# Reshaping an antibody interface against a TusA family sulfurtransferase

The starting design was an antibody Fv set against a largely helical face of its target, a TusA family sulfurtransferase from Succinivibrionaceae.

Target sequence: MNKDIDTVGLRCPEPLMVVRREMRNLSNGDTLTVKADDPSTDRDFELLCIHMGYKMLKKDLKGPVLSFVMQK

Starting design: VH: EVQLVQSGAEVKKPGSSVKVSCKASGGNSRSSSSSWVRQAPGQGLEWMGVISLITGLTNYAQKFQGRVTITADESTSTAYMELSSLRSEDTAVYYCARHDGMDGELLYWGQGTLVTVSS VL: NFMLTQPHSVSESPGKTVTISCTRSSGSIEDFDVQWYQQRPGSAPTTVIYEDGKRASGVPDRFSGSIDSSSNSASLTISGLKTEDEADYYCQSLDFSTNVRVFGGGTKLTVL

Here is the predicted structure of the unmutated complex.
């Protein structure tokens, strides 16, 4: 299953905590697609994946809106 | 179930370095990350750092930043932790832990490696 | 930065129930999951509970974990105590602000 969420306009730590909360509610193997425009999200989401064992499947860092696909 | 076997005990002098290995075997799931935790004699558990087995990216506790290097060789299913500039307070049992590939908060622990730092 | 505070020791008789607490000093216990590890004397830790209340493989169902948001704490409950349960128990949660997996100070369980 995949869920899309939009964190554009949110700033550290809000995008991280939104993503963390959504990932907690997913089943193993589900994906979360996230849009963000806070530059810190690239680092924060990678660290979250390292610590929680999530997989970063895709990143698109081109342009003012960043996009990520993470798998639980 | 994955089994983790660590390298043997070491005695080191202050100012030297130690490199502890942790080989994984068994089980059908691929681990997502490998962590290192230490325990000084009579003390509690202290987290040192982690490596992603998928990307190779690392994160270290600030206390160890600059002295610890965590690496992995997935062709041999082995993770390594190297701690440099050893001091007597680095005397501890060093544990590796593997994060389950499906349940990333589930850890499997190695048997521990005693590192003694003395002159 | 937060700490996880556990009682230094607890004791109880075989067959009874014990609860070990783990209180987070600042921020919410709900921010990241709580794990519990058992360490028997002279042995490596083993995982008993992960993700607040999930038992690791092979852990008897008499071990359970829970969260109490009102007291900002987690608990490990062991019912039907056996002498083999005598060990040190550590809780753990992630502190993302410092990128550290924080352990509680540990609780020595004595089964009398």
């Amino acid at each position: 299953m995949n869920k899309d969420i939009d964190t554009v306009g949110l700033r550290c730590p809000e995008p991280l905590m939104v993503v963390r909360r959504e990932m907690r509610n997913l089943s193993n193997g589900d994906t979360l697609t996230v849009k963000a425009d806070d530059p810190s999200t690239d680092r924060d989401f990678e660290l979250l994946c390292i610590h929680m064992g999530y997989k970063m499947l895709k990143k698109d860092l081109k342009g003012p809106v960043l996009s990520f696909v993470m798998q639980k | 179930e994955v089994q983790l076997v660590q390298s043997g005990a070491e005695v080191k002098k202050p100012g030297s370095s130690v490199k502890v290995s942790c080989k994984a075997s068994g089980g059908n799931s691929r681990s997502s990350s490998s962590s290192w935790v230490r325990q000084a004699p009579g003390q509690g558990l202290e987290w040192m750092g982690v490596i992603s087995l998928i990307t190779g990216l690392t994160n270290y506790a600030q206390k160890f930043q600059g002295r610890v290097t965590i690496t992995a060789d997935e062709s041999t299913s082995t993770a390594y932790m190297e701690l440099s500039s050893l001091r007597s307070e680095d005397t501890a049992v060093y544990y590796c832990a593997r994060h389950d590939g499906m349940d990333g908060e589930l850890l499997y622990w190695g048997q521990g490696t005693l590192v003694t730092v003395s002159s | 930065n937060f700490m996880l505070t556990q009682p230094h020791s607890v004791s109880e008789s075989p067959g009874k129930t014990v609860t070990i607490s783990c209180t987070r000093s600042s921020g919410s216990i709900e921010d990241f999951d709580v794990q519990w590890y058992q360490q028997r004397p002279g042995s490596a830790p083993t995982t008993v509970i992960y993700e607040d209340g999930k038992r690791a493989s092979g852990v008897p169902d008499r071990f359970s974990g829970s969260i109490d948001s009102s007291s900002n704490s987690a608990s490990l409950t062991i019912s039907g105590l056996k002498t083999e349960d005598e060990a040190d128990y550590y809780c753990q949660s992630l502190d993302f602000s410092t990128n550290v997996r924080v352990f509680g100070g540990g609780t020595k369980l004595t089964v009398l």

All structures and outcomes here were computed predictions, not experimental measurements. Binder residues are marked HC (heavy chain) or LC (light chain), and unmarked residues belong to the target. Numbering is sequential along each chain.

HC Val50, HC Ser52 and HC Leu57 in CDR-H2 gathered around Ile50, while HC Trp47 and LC Leu94 lay against His51. CDR-L3 covered a nonpolar patch that included Leu16 and Leu47. In CDR-L1, LC Asp33 formed salt bridges with Arg20 and Arg24.

## CDR-H3 and the nonpolar patch

Step 1 combined HC D103G + LC F96L. HC Asp103 in CDR-H3 had no stable partner, while LC Phe96 in CDR-L3 rested on Leu16, Asp44, Leu47 and Leu48. The pair was computed to be favorable and became the current lead. LC Leu96 settled against Leu16 and Met17, and HC Gly103 grazed His51 and Met52. New hydrogen bonds joined HC Thr58 to Arg43, and LC Asn99 to Asp44 and His51. Smaller side chains may have eased the fit, although neither substitution was tested alone.

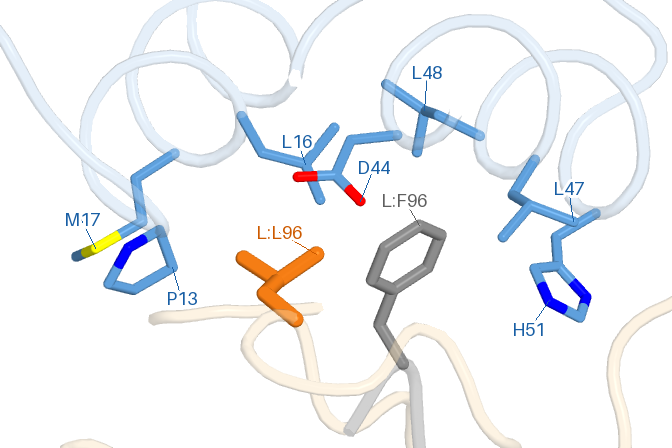
LC F96L is shown near Leu16, Met17, Leu47 and Leu48, with the old side chain gray, the new one orange and target residues blue. Throughout, dashed lines are the polar contacts of just the one model drawn; a bond that most other predictions lack is treated as absent in the text.

Step 2, HC H99G, removed a CDR-H3 histidine that lay against His51 and Met52. This was expected to hurt, and the lead stood. Glycine made no lasting contact, and LC Asn99 lost its hydrogen bond to the Asp44 backbone. The ring probably supplied packing that glycine could not.

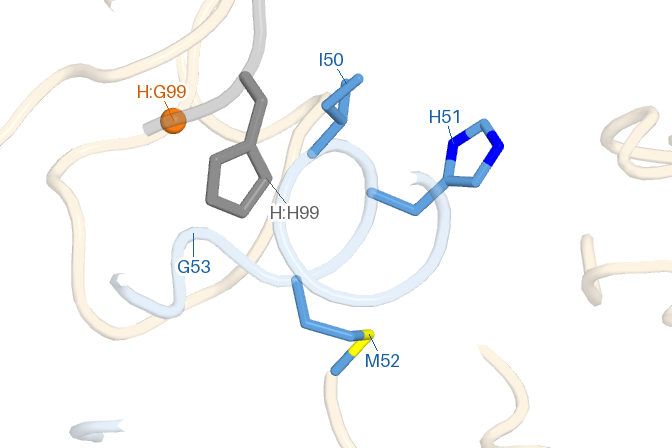
HC H99G is shown beside Ile50, His51 and Met52.

In step 3, HC M102R replaced a CDR-H3 methionine that only brushed Asn28. The change was computed to be neutral and was not kept. Arginine found no steady partner, suggesting that neither side chain contributed much here.

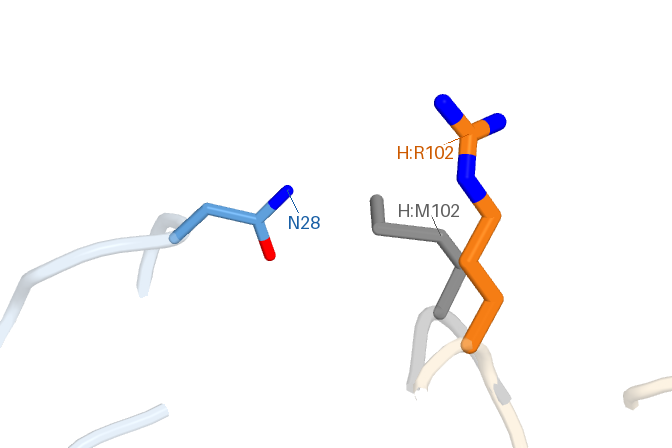
HC M102R is shown with Asn28.

## CDR-L1 and the neighboring loops

Step 4 introduced LC F32R + LC L96V. LC Phe32 in CDR-L1 contacted Arg20, Leu48 and Met52, and LC Leu96 contacted Leu16 and Met17. The combination was computed to be strongly unfavorable and was dropped. The variant could not be placed reliably on the target, so its contacts were unknown. Repulsion near Arg20 and the shorter reach of valine were both possible causes.

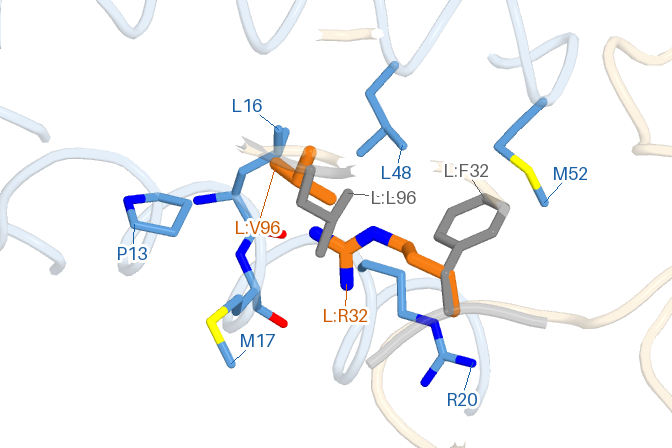
LC F32R + LC L96V is overlaid on the earlier design's pose, near Leu16, Met17, Arg20 and Met52.

Step 5 tried HC G104T + LC F32Y, changing a CDR-H3 glycine that skimmed His51 and Met52 and adding a hydroxyl to the same phenylalanine. Expected to hurt considerably, the pair was set aside. LC Tyr32 made only glancing contact with Met17, Arg20 and Arg24, as did HC Thr104 with Met52. Extra bulk at either site may have disturbed the fit.

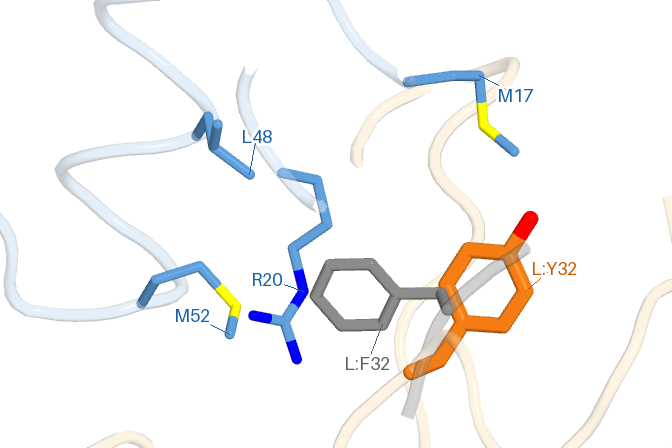
LC F32Y is shown among Met17, Arg20, Leu48 and Met52.

Step 6, HC G103Y + LC L96F, put aromatic rings in place of the glycine near His51 and Met52 and the leucine on Leu16 and Met17. The result was computed to be highly unfavorable, leaving the lead unchanged. No dependable pose emerged. Because the starting design had accommodated LC Phe96, crowding by tyrosine was a plausible but unproven explanation.

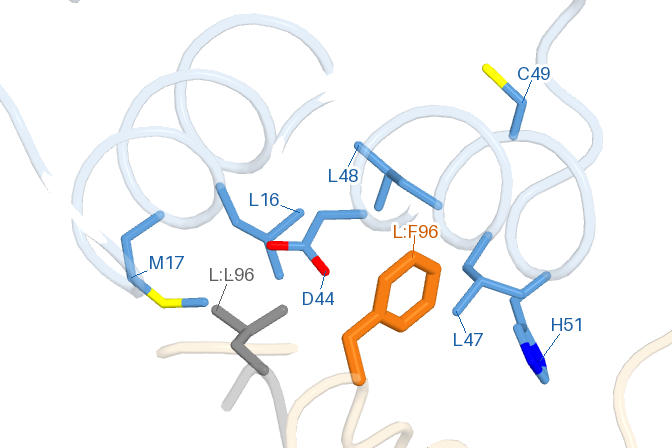
LC L96F is shown with Leu16, Met17, Leu47 and Leu48.

## Around Leu47 and His51

Step 7 paired HC H99G + LC N99L. The histidine lay against His51 and Met52, while LC Asn99 in CDR-L3 touched Leu47 and hydrogen bonded to Asp44 and His51. Little net change was expected, and the lead was retained. HC Gly99 again lacked contacts, but LC Leu99 spread across Leu16, Asp44, Leu47 and His51, keeping the backbone hydrogen bond to His51. Since HC H99G alone had been unfavorable, leucine appeared to compensate, probably by covering more nonpolar surface.

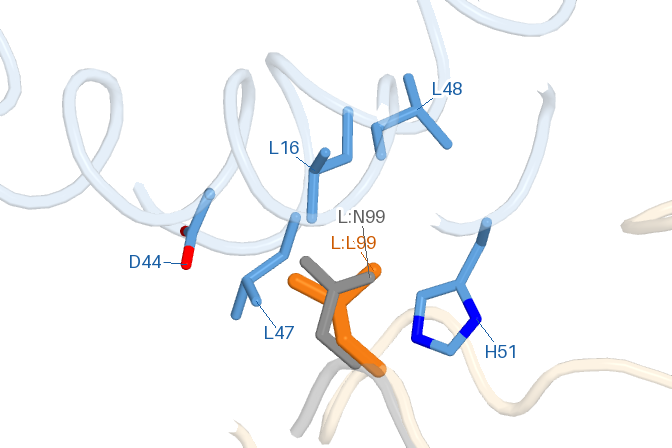
LC N99L is shown against Leu16, Asp44, Leu47 and His51.

In step 8, HC N59D + LC N99I changed that same LC asparagine along with HC Asn59 in CDR-H2, which hydrogen bonded to Arg43 and touched Leu47. This pair was expected to hurt greatly and was discarded. LC Ile99 reached the same residues as leucine had. HC Asp59, however, bonded to His51 instead of Arg43, and the hydrogen bonds from HC Thr58 to Arg43 and from LC Arg101 to the His51 side chain disappeared. The rearranged polar network may explain the cost, although isoleucine's branching could also have mattered.

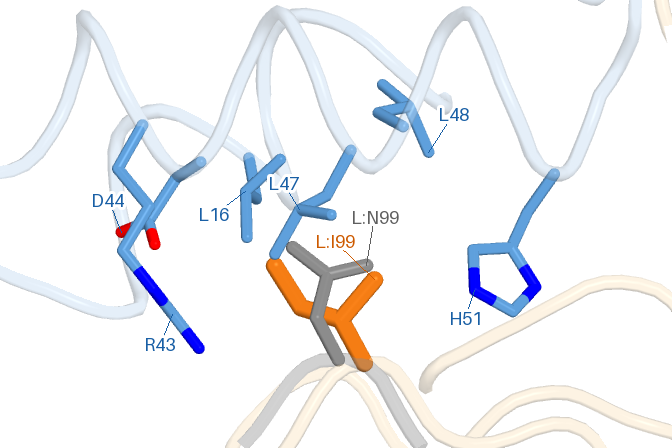
LC N99I is shown near Leu16, Arg43, Asp44, Leu47 and His51.

Step 9 made HC G103N + LC R101Q. The glycine lightly touched His51 and Met52, whereas LC Arg101 in CDR-L3 lay against His51 and hydrogen bonded to both its backbone and side chain. Computed to be strongly unfavorable, the variant went no further. LC Gln101 kept those bonds but lost the packing, and HC Asn103 merely grazed Asn28. CDR-H2 released Arg43 while HC Ser32 gained contacts from Gly53 to Lys55, suggesting that the heavy chain had shifted.

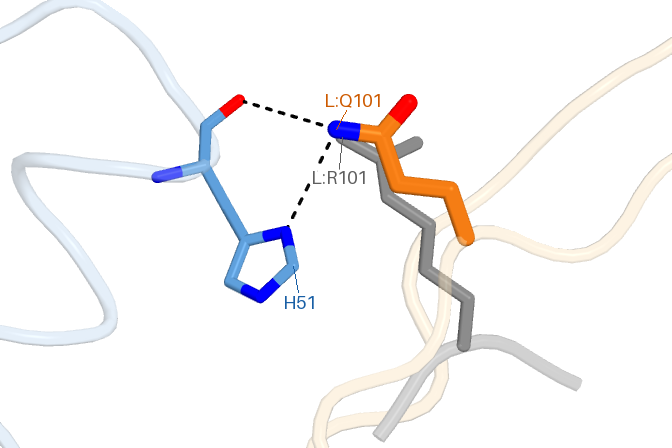
LC R101Q is shown beside His51.

## The Arg20 and Arg24 edge

Step 10 combined HC G103Q + LC E51L, replacing the glycine near His51 and Met52 and a CDR-L2 glutamate that just reached Arg24. The substitutions were expected to hurt substantially and were not adopted. LC Leu51 made a backbone hydrogen bond to Arg24, and HC Gln103 brushed Asn28 and Met52, but CDR-L3 lost contacts with Met17, Asp44 and His51. Every replacement of HC Gly103 had accompanied a large setback, suggesting a need for smallness or flexibility, though each came with another substitution.

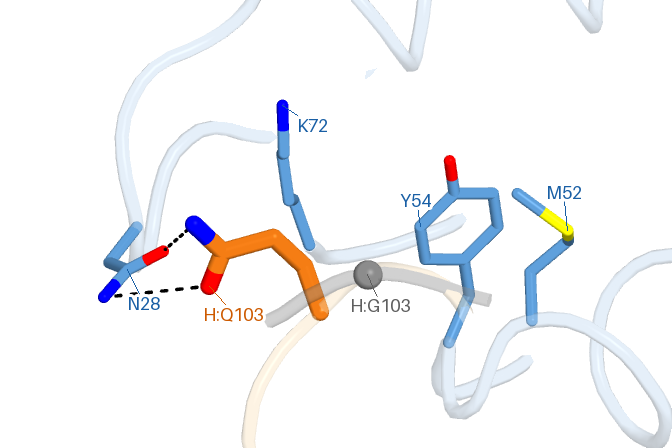
HC G103Q is shown near Asn28, Met52 and Tyr54, with the old binder overlaid on the new pose.

Step 11 tested LC F32I alone, exchanging the ring that rested on Arg20, Leu48 and Met52. It was expected to help, and this variant became the current lead. LC Ile32 itself only skimmed Arg20, but contacts formed between HC Val50 and His51, HC Met102 and Asn28, and LC Asp31 and Met17. A compact nonpolar residue may have let its neighbors seat better, outweighing its own lost packing.

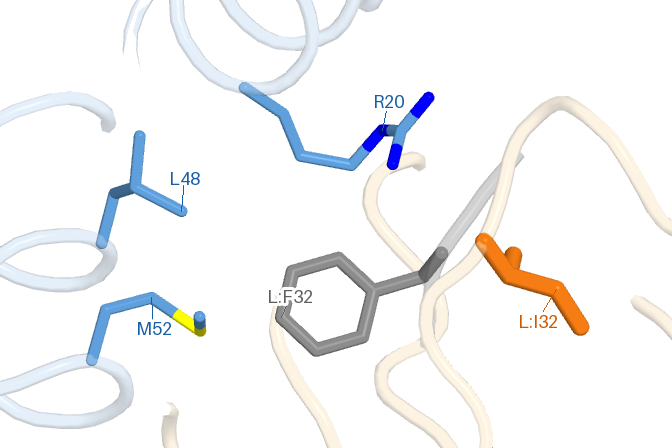
LC F32I is shown with Arg20, Leu48 and Met52.

## Ile50, His51 and their surroundings

Step 12 introduced HC G101H + LC R101T. In the current lead, HC Gly101 of CDR-H3 scarcely reached Met52, while LC Arg101 still held His51. The pair was computed to be unfavorable and was left behind. HC His101 found no stable contact, LC Thr101 only grazed His51, and packing against Pro13 and Leu16 was lost elsewhere. Threonine was probably too short to replace arginine's hydrogen bonds.

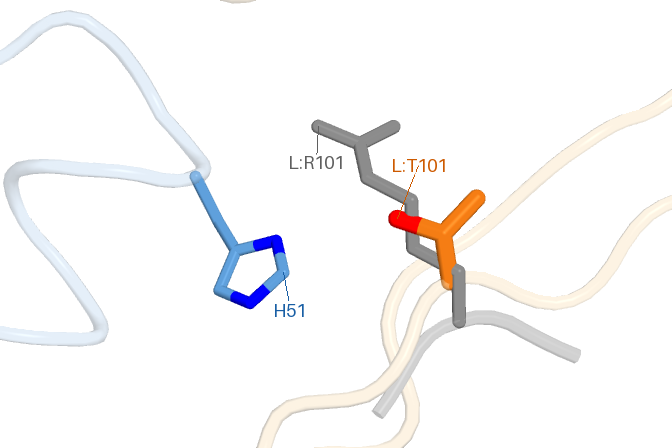
LC R101T is shown next to His51.

In step 13, LC E51D + LC R101S shortened both the arginine on His51 and the glutamate, which by now lay against Arg24 in a salt bridge. This was also expected to hurt, so the lead stayed. LC Asp51 retained only a backbone hydrogen bond to Arg24, LC Ser101 hardly met His51, and the heavy chain lost contacts with Ile50. Reach may have mattered at both sites, since aspartate kept the charge but not the salt bridge.

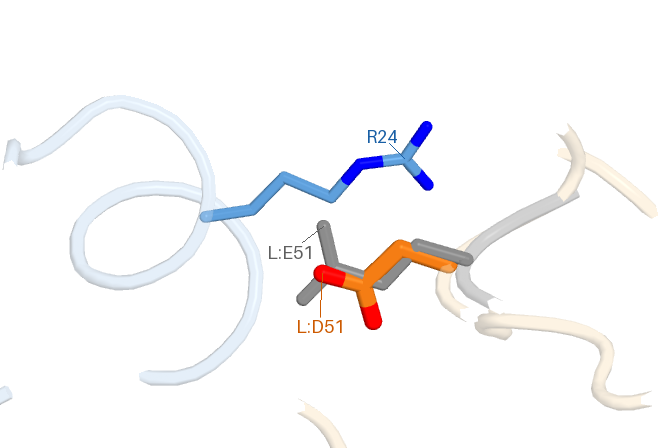
LC E51D is shown with Arg24.

Step 14 applied HC H99G to the current lead, in which the histidine rested on His51. Once more it was computed to be unfavorable and was not kept. Glycine offered no steady contact, HC Ser33 lost its hydrogen bond to Ile50, and HC Val50 left His51. The histidine thus seemed to support nearby contacts as well as its own.

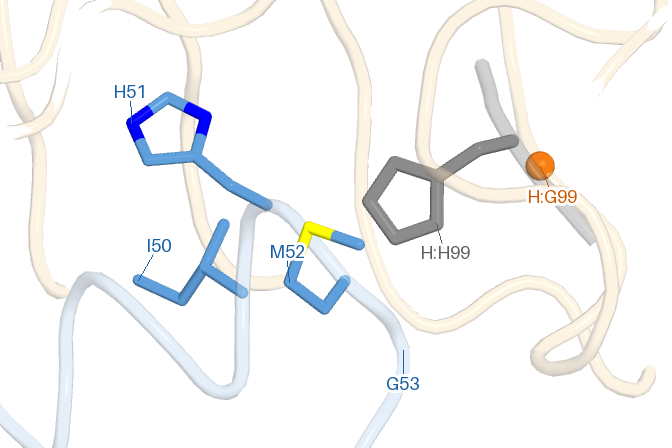
HC H99G is shown alongside Ile50, His51, Met52 and Gly53.

Step 15 paired HC S33G + LC N99L. HC Ser33 in CDR-H1 touched Ile50 and hydrogen bonded to its backbone, while LC Asn99 engaged Asp44, Leu47 and His51. The combination was expected to help and became the current lead. HC Gly33 only brushed Ile50, but LC Leu99 covered Leu16, Asp44 and Leu47 while preserving the backbone bond to His51, and HC Leu57 gained contact with Glu46. Broader nonpolar packing would agree with step 7, although the glycine's share remained unresolved.

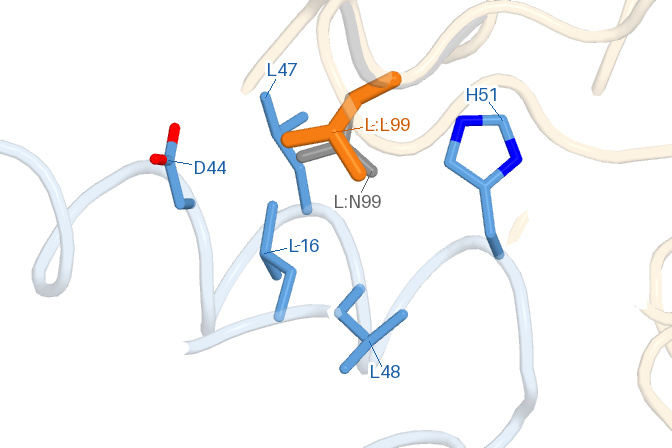
LC N99L is shown among Leu16, Asp44, Leu47, Leu48 and His51.

## The interface as a whole

The best design carried HC S33G + HC D103G + LC F32I + LC F96L + LC N99L. It was computed to be far more favorable than the start, with a confidently predicted interface.

Final design: VH: EVQLVQSGAEVKKPGSSVKVSCKASGGNSRSSGSSWVRQAPGQGLEWMGVISLITGLTNYAQKFQGRVTITADESTSTAYMELSSLRSEDTAVYYCARHDGMGGELLYWGQGTLVTVSS VL: NFMLTQPHSVSESPGKTVTISCTRSSGSIEDIDVQWYQQRPGSAPTTVIYEDGKRASGVPDRFSGSIDSSSNSASLTISGLKTEDEADYYCQSLDLSTLVRVFGGGTKLTVL

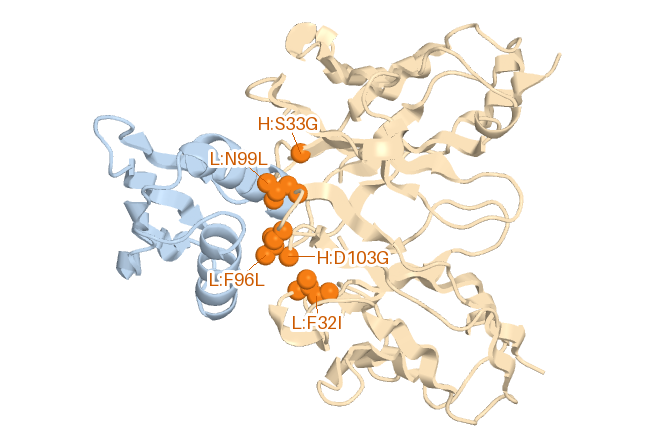
The final complex is shown with the target pale blue, the binder pale orange and side chains that differ from the start as orange spheres.

The predictions favored a binder that surrounded His51 with HC Trp47, HC His99, LC Leu94 and the long, hydrogen-bonding LC Arg101. They favored leucines at LC 96 and LC 99 over Leu16, Met17 and Leu47, and the acidic LC Asp33, LC Glu51 and LC Asp52 along the Arg20 and Arg24 edge. CDR-H2 supplied packing on Ile50 and hydrogen bonds to Arg43, including one from the neutral HC Asn59. Isoleucine was preferred to phenylalanine at LC 32, and glycine appeared to suit HC 103.

The clearest change to avoid was removing the side chain of HC His99. Paired substitutions also argued, less directly, against enlarging HC Gly103, shortening LC Arg101, or placing arginine or tyrosine at LC 32.